A histidine in a loop just past a helix marked the binding site on the bacterial addiction module antitoxin, offering a ring suited to both packing and hydrogen bonding. The binder was a nanobody. All structures and binding outcomes here were computed predictions, not measurements.

Target sequence: MLPIIWRDSARADLAEIIRYIADEALQAARQLKNYLESAVLPLAEHPYLYRSGRVPGTRELVAHPNYVLVYRVAAECIEVVSVLHSRQEYP

Starting nanobody, numbered sequentially rather than by an antibody scheme: QVQLQESGGGLVQAGGSLRLSCAASGFTFPILLMGWYRQAPGKEREFVAAINAYGITNYADSVKGRFTISRDNAKNTVYLQMNSLKPEDTAVYYCAAITVRGKSYDTYWGQGTQVTVSS

In silico complex, binder last:
Amino acid sequence: MLPIIWRDSARADLAEIIRYIADEALQAARQLKNYLESAVLPLAEHPYLYRSGRVPGTRELVAHPNYVLVYRVAAECIEVVSVLHSRQEYP
Amino acid sequence: QVQLQESGGGLVQAGGSLRLSCAASGFTFPILLMGWYRQAPGKEREFVAAINAYGITNYADSVKGRFTISRDNAKNTVYLQMNSLKPEDTAVYYCAAITVRGKSYDTYWGQGTQVTVSS
């Protein structure tokens, strides 16, 4: 079972998203944070469940209608690289 | 007691169709996603399709365009519509449900239903 590691940039992405919501709806922000953090947990056993990402070597977990998590399967871990709003351009 | 009950398997000619059902019961905590895996003799169990609580679907490349996963809004039942079946689709199909509580997850498996595609 591969450990799940969050890149500093992905932690910052999530914090920014949650901060925007918390300004108006603290409980909804907590629920979304818990949900997105939970949605990556099965990747430890199911790393190829989701489609290939737009950046080579990454995959996209569309966990929520408005949010996408970008991750990679490394030799020793699952690394969450970024958290994007679905209208956000990337790469 | 948590249960996943598959049905709808059987024998079908190549090019035919089958519809699998999976009814979930006894779950006392939220189901993050439900889906289907399959295992052919001598092979590892492989992912087929999944659908999450928001209705967002994912498919293995080998079944895209031929299989469709859906769920019943009356709850806890998912379906796999399998079209244009090939002999390579022959396998035991397992329903899976993934639940999350706190920082842990659990995967529950059904008993499996045999799908056999003859040429």

That histidine, target H46, hydrogen-bonded to Y37 of the binder's framework. CDR3 lay along the target helix bearing S38, L41, P42 and E45, while CDR2 covered target Y35, H64 and P65.

The first variant combined Y54->D and I56->L in CDR2 with V100->S and Y105->H in CDR3, and ranked far lower than the start. Binder Y54 and I56 had rested against target H64 and P65, V100 against target S38, and Y105 had hydrogen-bonded to target E45. No reliable pose emerged. A charge beside the target's rings may have been unwelcome, but no substitution was isolated.

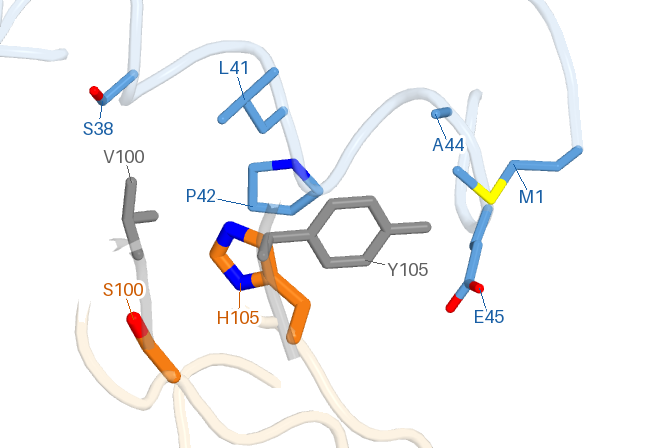
Y105->H and V100->S (old side chains gray, new orange) with target S38, L41, P42 and E45 (blue). The close-ups each come from a single predicted structure, whose polar contacts are dashed; some don't hold up in repeat predictions, and the text doesn't count them.

With M34->S, Y54->F, I56->G and T107->S, the starting design ranked far worse, and its placement became uncertain. Binder M34 had made no lasting contact, and T107 had only grazed the target. Phenylalanine removed a hydroxyl, while glycine deleted the side chain that had covered target V62, H64 and P65.

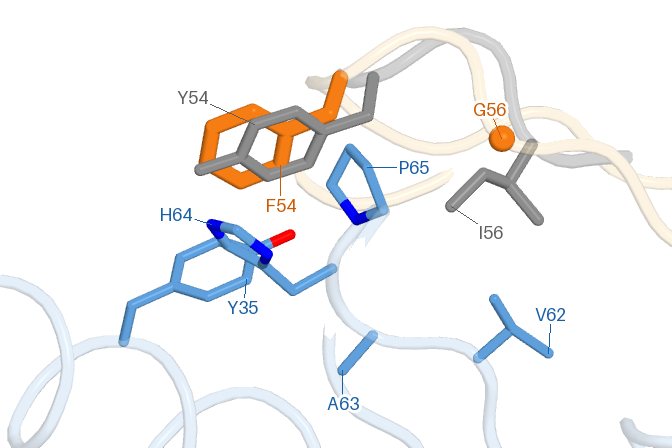
Y54->F and I56->G with target Y35, V62, H64 and P65.

Pairing Y54->F with I98->T sharply decreased predicted affinity. Binder I98, in CDR3, had leaned on target P42 and H46. The smaller, polar threonine may have covered those rings poorly, though no dependable complex was available to check.

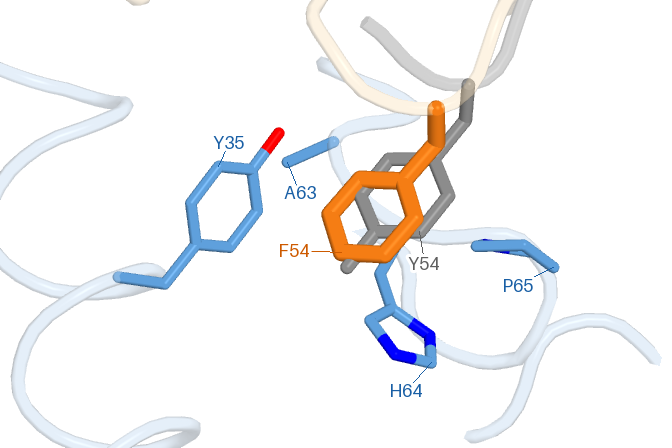
Y54->F with target Y35, H64 and P65.

Y54->W with I98->Y also ranked far below the start and could not be placed confidently. Both substitutions enlarged side chains already in contact with target rings, so crowding was a plausible cause.

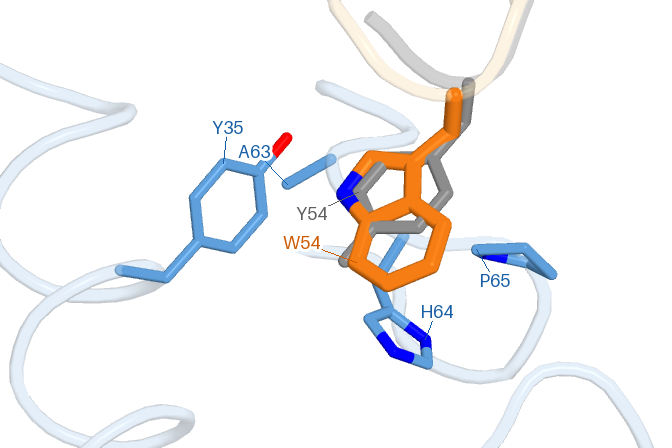
Y54->W beside target Y35, H64 and P65.

Y54->P with G102->S ranked higher and became the best design so far. Proline gave up the tyrosine's contacts with target Y35, H64 and P65, while binder position 102 stayed peripheral. Binder L32 lost its packing, and N52 its hydrogen bond to the target A63 backbone. In exchange, binder L33 reached target Y50, and binder N58 gained packing against target L49 and a hydrogen bond to the target Y48 backbone. This shifted grip may have offset the losses.

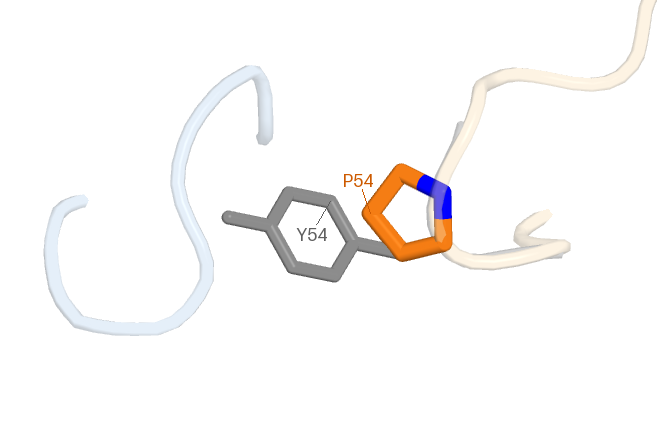
Y54->P, with the old binder laid onto the new pose.

On this background, N52->I and N58->Q in CDR2 ranked far worse, leaving no trustworthy pose. Both asparagines had hydrogen-bonded to the target backbone, N52 at V62 and N58 at Y48 and L49. Isoleucine's side chain offered no such bond, and glutamine's extra carbon may have misplaced its amide.

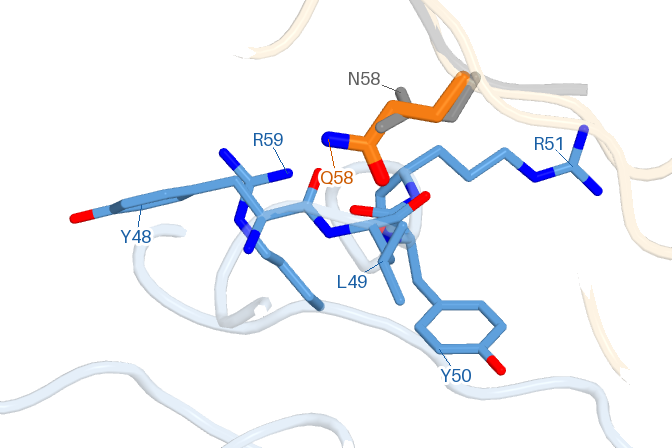
N58->Q laid onto the earlier pose, with target Y48, L49, Y50 and R51.

N58->S, I98->A, S102->R and Y105->L together brought a large decrease in predicted affinity. The set shortened the binder's reach toward target Y48 and L49, trimmed its packing against target P42 and H46, removed the hydroxyl bonded to target E45 and added a charge at the rim. The binding mode was unresolved, and any of these could have mattered.

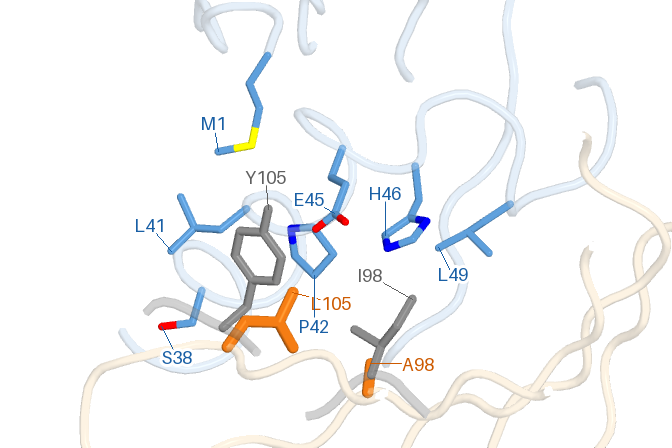
Y105->L and I98->A laid onto the earlier pose, with target L41, P42, E45 and H46.

V100->A with T107->S ranked far lower, again without a credible pose. Binder V100 had sat against target S38 and P42, while T107 had hydrogen-bonded to target E45 and H46 and pressed on the histidine. Serine kept a hydroxyl, so the loss of nonpolar surface at either position was a possible explanation.

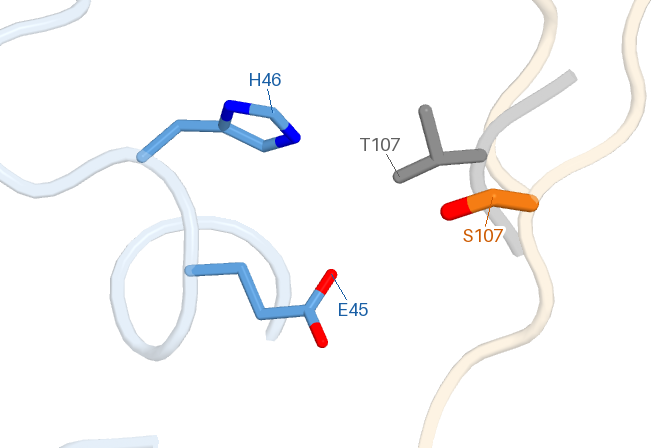
T107->S with target E45 and H46.

P54->Y with Y105->S increased predicted affinity, and both were carried forward. The restored tyrosine again met target Y35, H64 and P65, and binder N52 regained its bond to the target A63 backbone, as binder N58 let go of target Y48 and L49. At binder position 105, serine traded the hydrogen bond to target E45 for one to the target L41 backbone, still contacting L41 and P42. A short hydroxyl side chain apparently suited this helix, though its share of the gain was not separable.

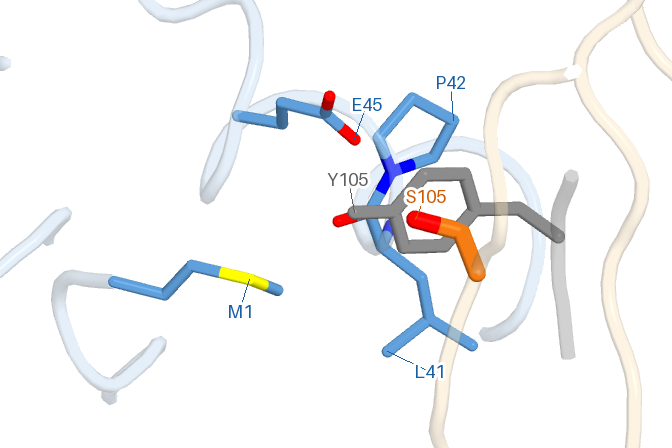
Y105->S with target M1, L41, P42 and E45.

The variant carrying L32->F, N52->Q, I56->M and I98->N ranked far worse than the best design so far, with no settled placement. Binder L32, in CDR1, had fitted against target Y35 and P42, where phenylalanine may have been too bulky. The other substitutions lengthened the amide bonded to target A63 and replaced two packing isoleucines, one with a flexible chain and one with a polar group.

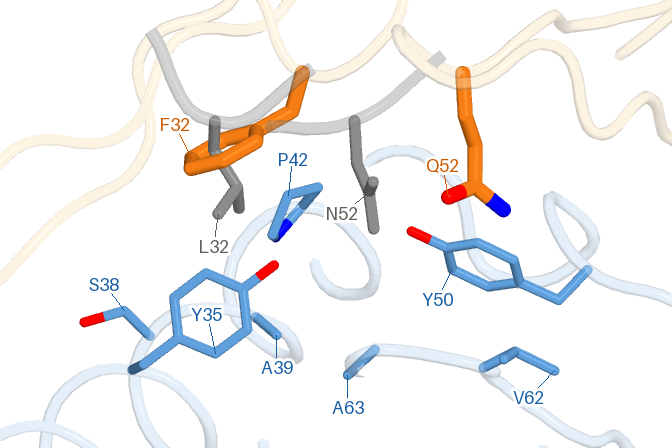
L32->F and N52->Q with target Y35, P42, V62 and A63.

A53->G, S102->G, K103->S and D106->S ranked better, giving a new best design so far. Binder positions 53 and 106 had no persistent target contact before or after, and 102 and 103 only brushed target L41. The contacts did not explain the gain; greater loop flexibility or the removal of two charges might have contributed.

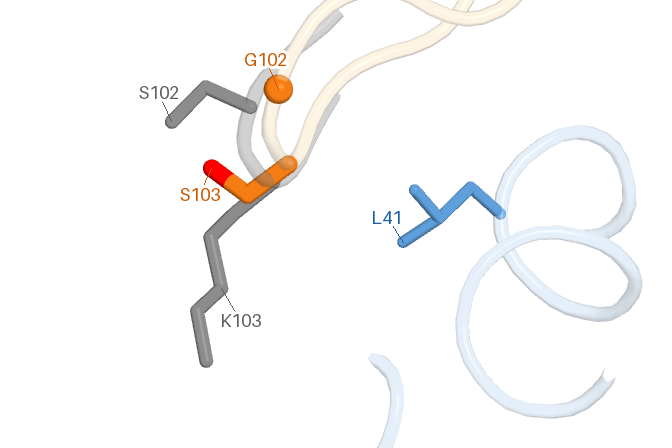
K103->S and S102->G with target L41.

After N58->S and T107->Y, predicted affinity decreased steeply and the pose became unreliable. Binder N58 had lain against target Y50, which serine may have been too short to reach. Binder T107 had hydrogen-bonded to target E45 and H46, a close arrangement that a long aromatic side chain probably could not reproduce.

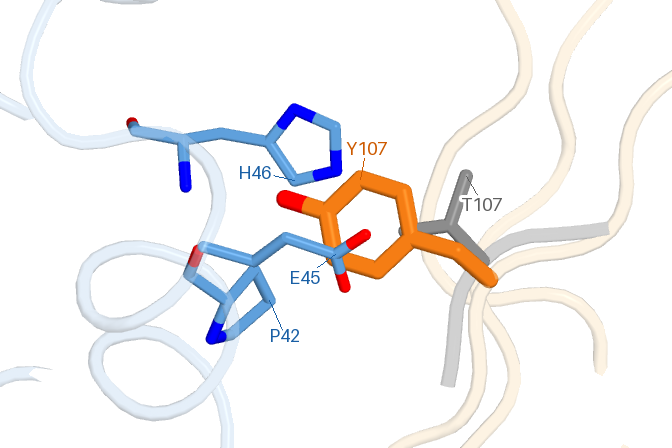
T107->Y laid onto the earlier pose, with target P42, E45 and H46.

L33->H, A50->E, V100->Y and S104->R ranked far lower, and no convincing complex was predicted. Binder L33 and A50 had skimmed target L49, and binder S104 target L41, so the set put polar or charged groups near two leucines. Tyrosine may also have overfilled the place of binder V100 against target S38 and L41.

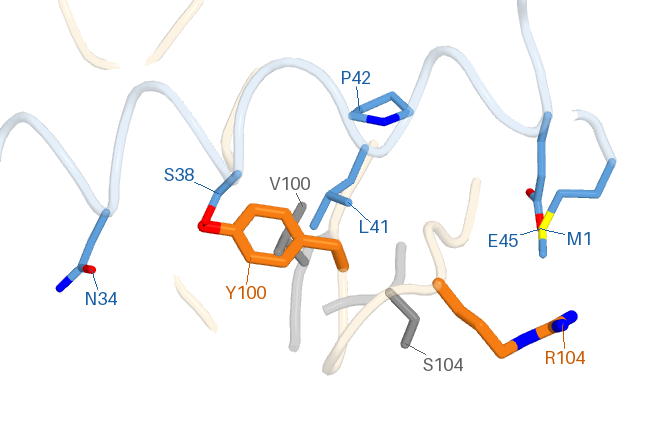
V100->Y and S104->R with target S38, L41, P42 and E45.

A50->W with S104->V ranked worse and was not kept. The CDR2 tryptophan reached further than alanine, packing against target L49 and Y50 and hydrogen-bonding to the L49 backbone, while valine remained marginal. However, binder N58 lost target Y50, and binder S105 lost its backbone bond to target L41. The added contacts seemed not to repay those lost.

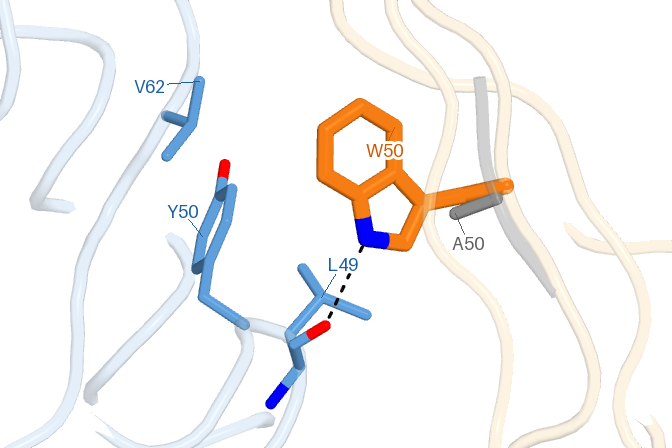
A50->W with target L49, Y50 and V62.

In CDR1, L32->V with L33->K ranked far lower and left the docking uncertain. Valine shortened the side chain that had spanned target Y35 and P42, and lysine brought a charge near target L49 and Y50. Either could have been a poor match for these largely nonpolar surfaces.

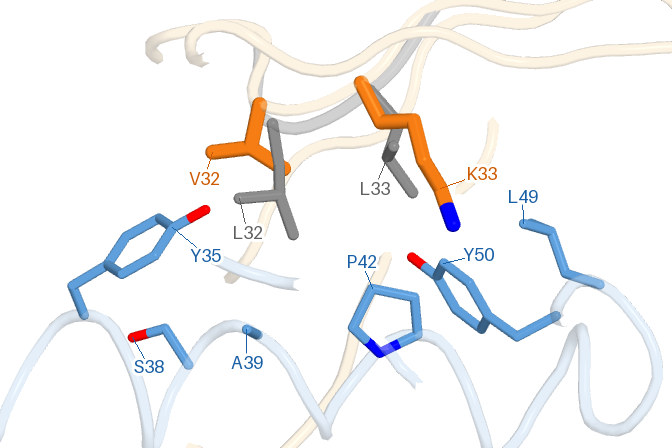
L32->V and L33->K laid onto the earlier pose, with target Y35, P42, L49 and Y50.

Y54->L, I98->L, V100->T and S104->R greatly decreased predicted affinity. Binder L54 held target Y35 and H64 but missed P65, and binder T100 held target L41 but missed S38. Binder L98 kept the isoleucine's partners, and R104 stayed at the edge. New contacts, from binder L32 to target S38 and binder I56 to target A63, apparently did not compensate.

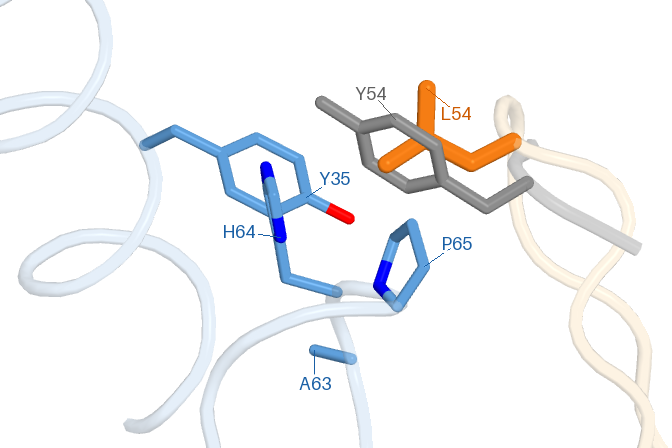
Y54->L with target Y35, A63, H64 and P65.

The best design overall ranked far higher than the start and had a confidently predicted interface. Its net substitutions were A53->G, K103->S, Y105->S and D106->S.

Final sequence: QVQLQESGGGLVQAGGSLRLSCAASGFTFPILLMGWYRQAPGKEREFVAAINGYGITNYADSVKGRFTISRDNAKNTVYLQMNSLKPEDTAVYYCAAITVRGSSSSTYWGQGTQVTVSS

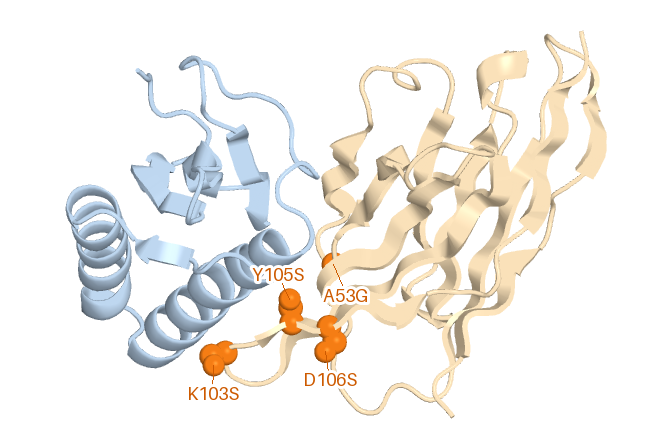
The final complex, target pale blue and binder pale orange, with side chains that differ from the start as orange spheres.

The predictions favored a binder that surrounded target H46 with aromatic Y37 and W109, aliphatic I98 and a compact T107 that also hydrogen-bonded to target E45. They favored nonpolar L32 and V100 along the target helix, with a small hydroxyl at binder position 105 reaching the target L41 backbone. Binder Y54 and I56 covered target H64 and P65, although a variant with proline at 54 found another arrangement. Short amides suited binder positions 52 and 58, at the target A63 backbone and Y50 respectively, and framework F47 covered target L49.

The predictions disfavored variants that resized binder L32, I56, I98 or V100 or made them polar, replaced binder N52, N58 or T107, or added charge near target L41 and L49. Every variant carried several substitutions, so each preference for a single position remained an inference.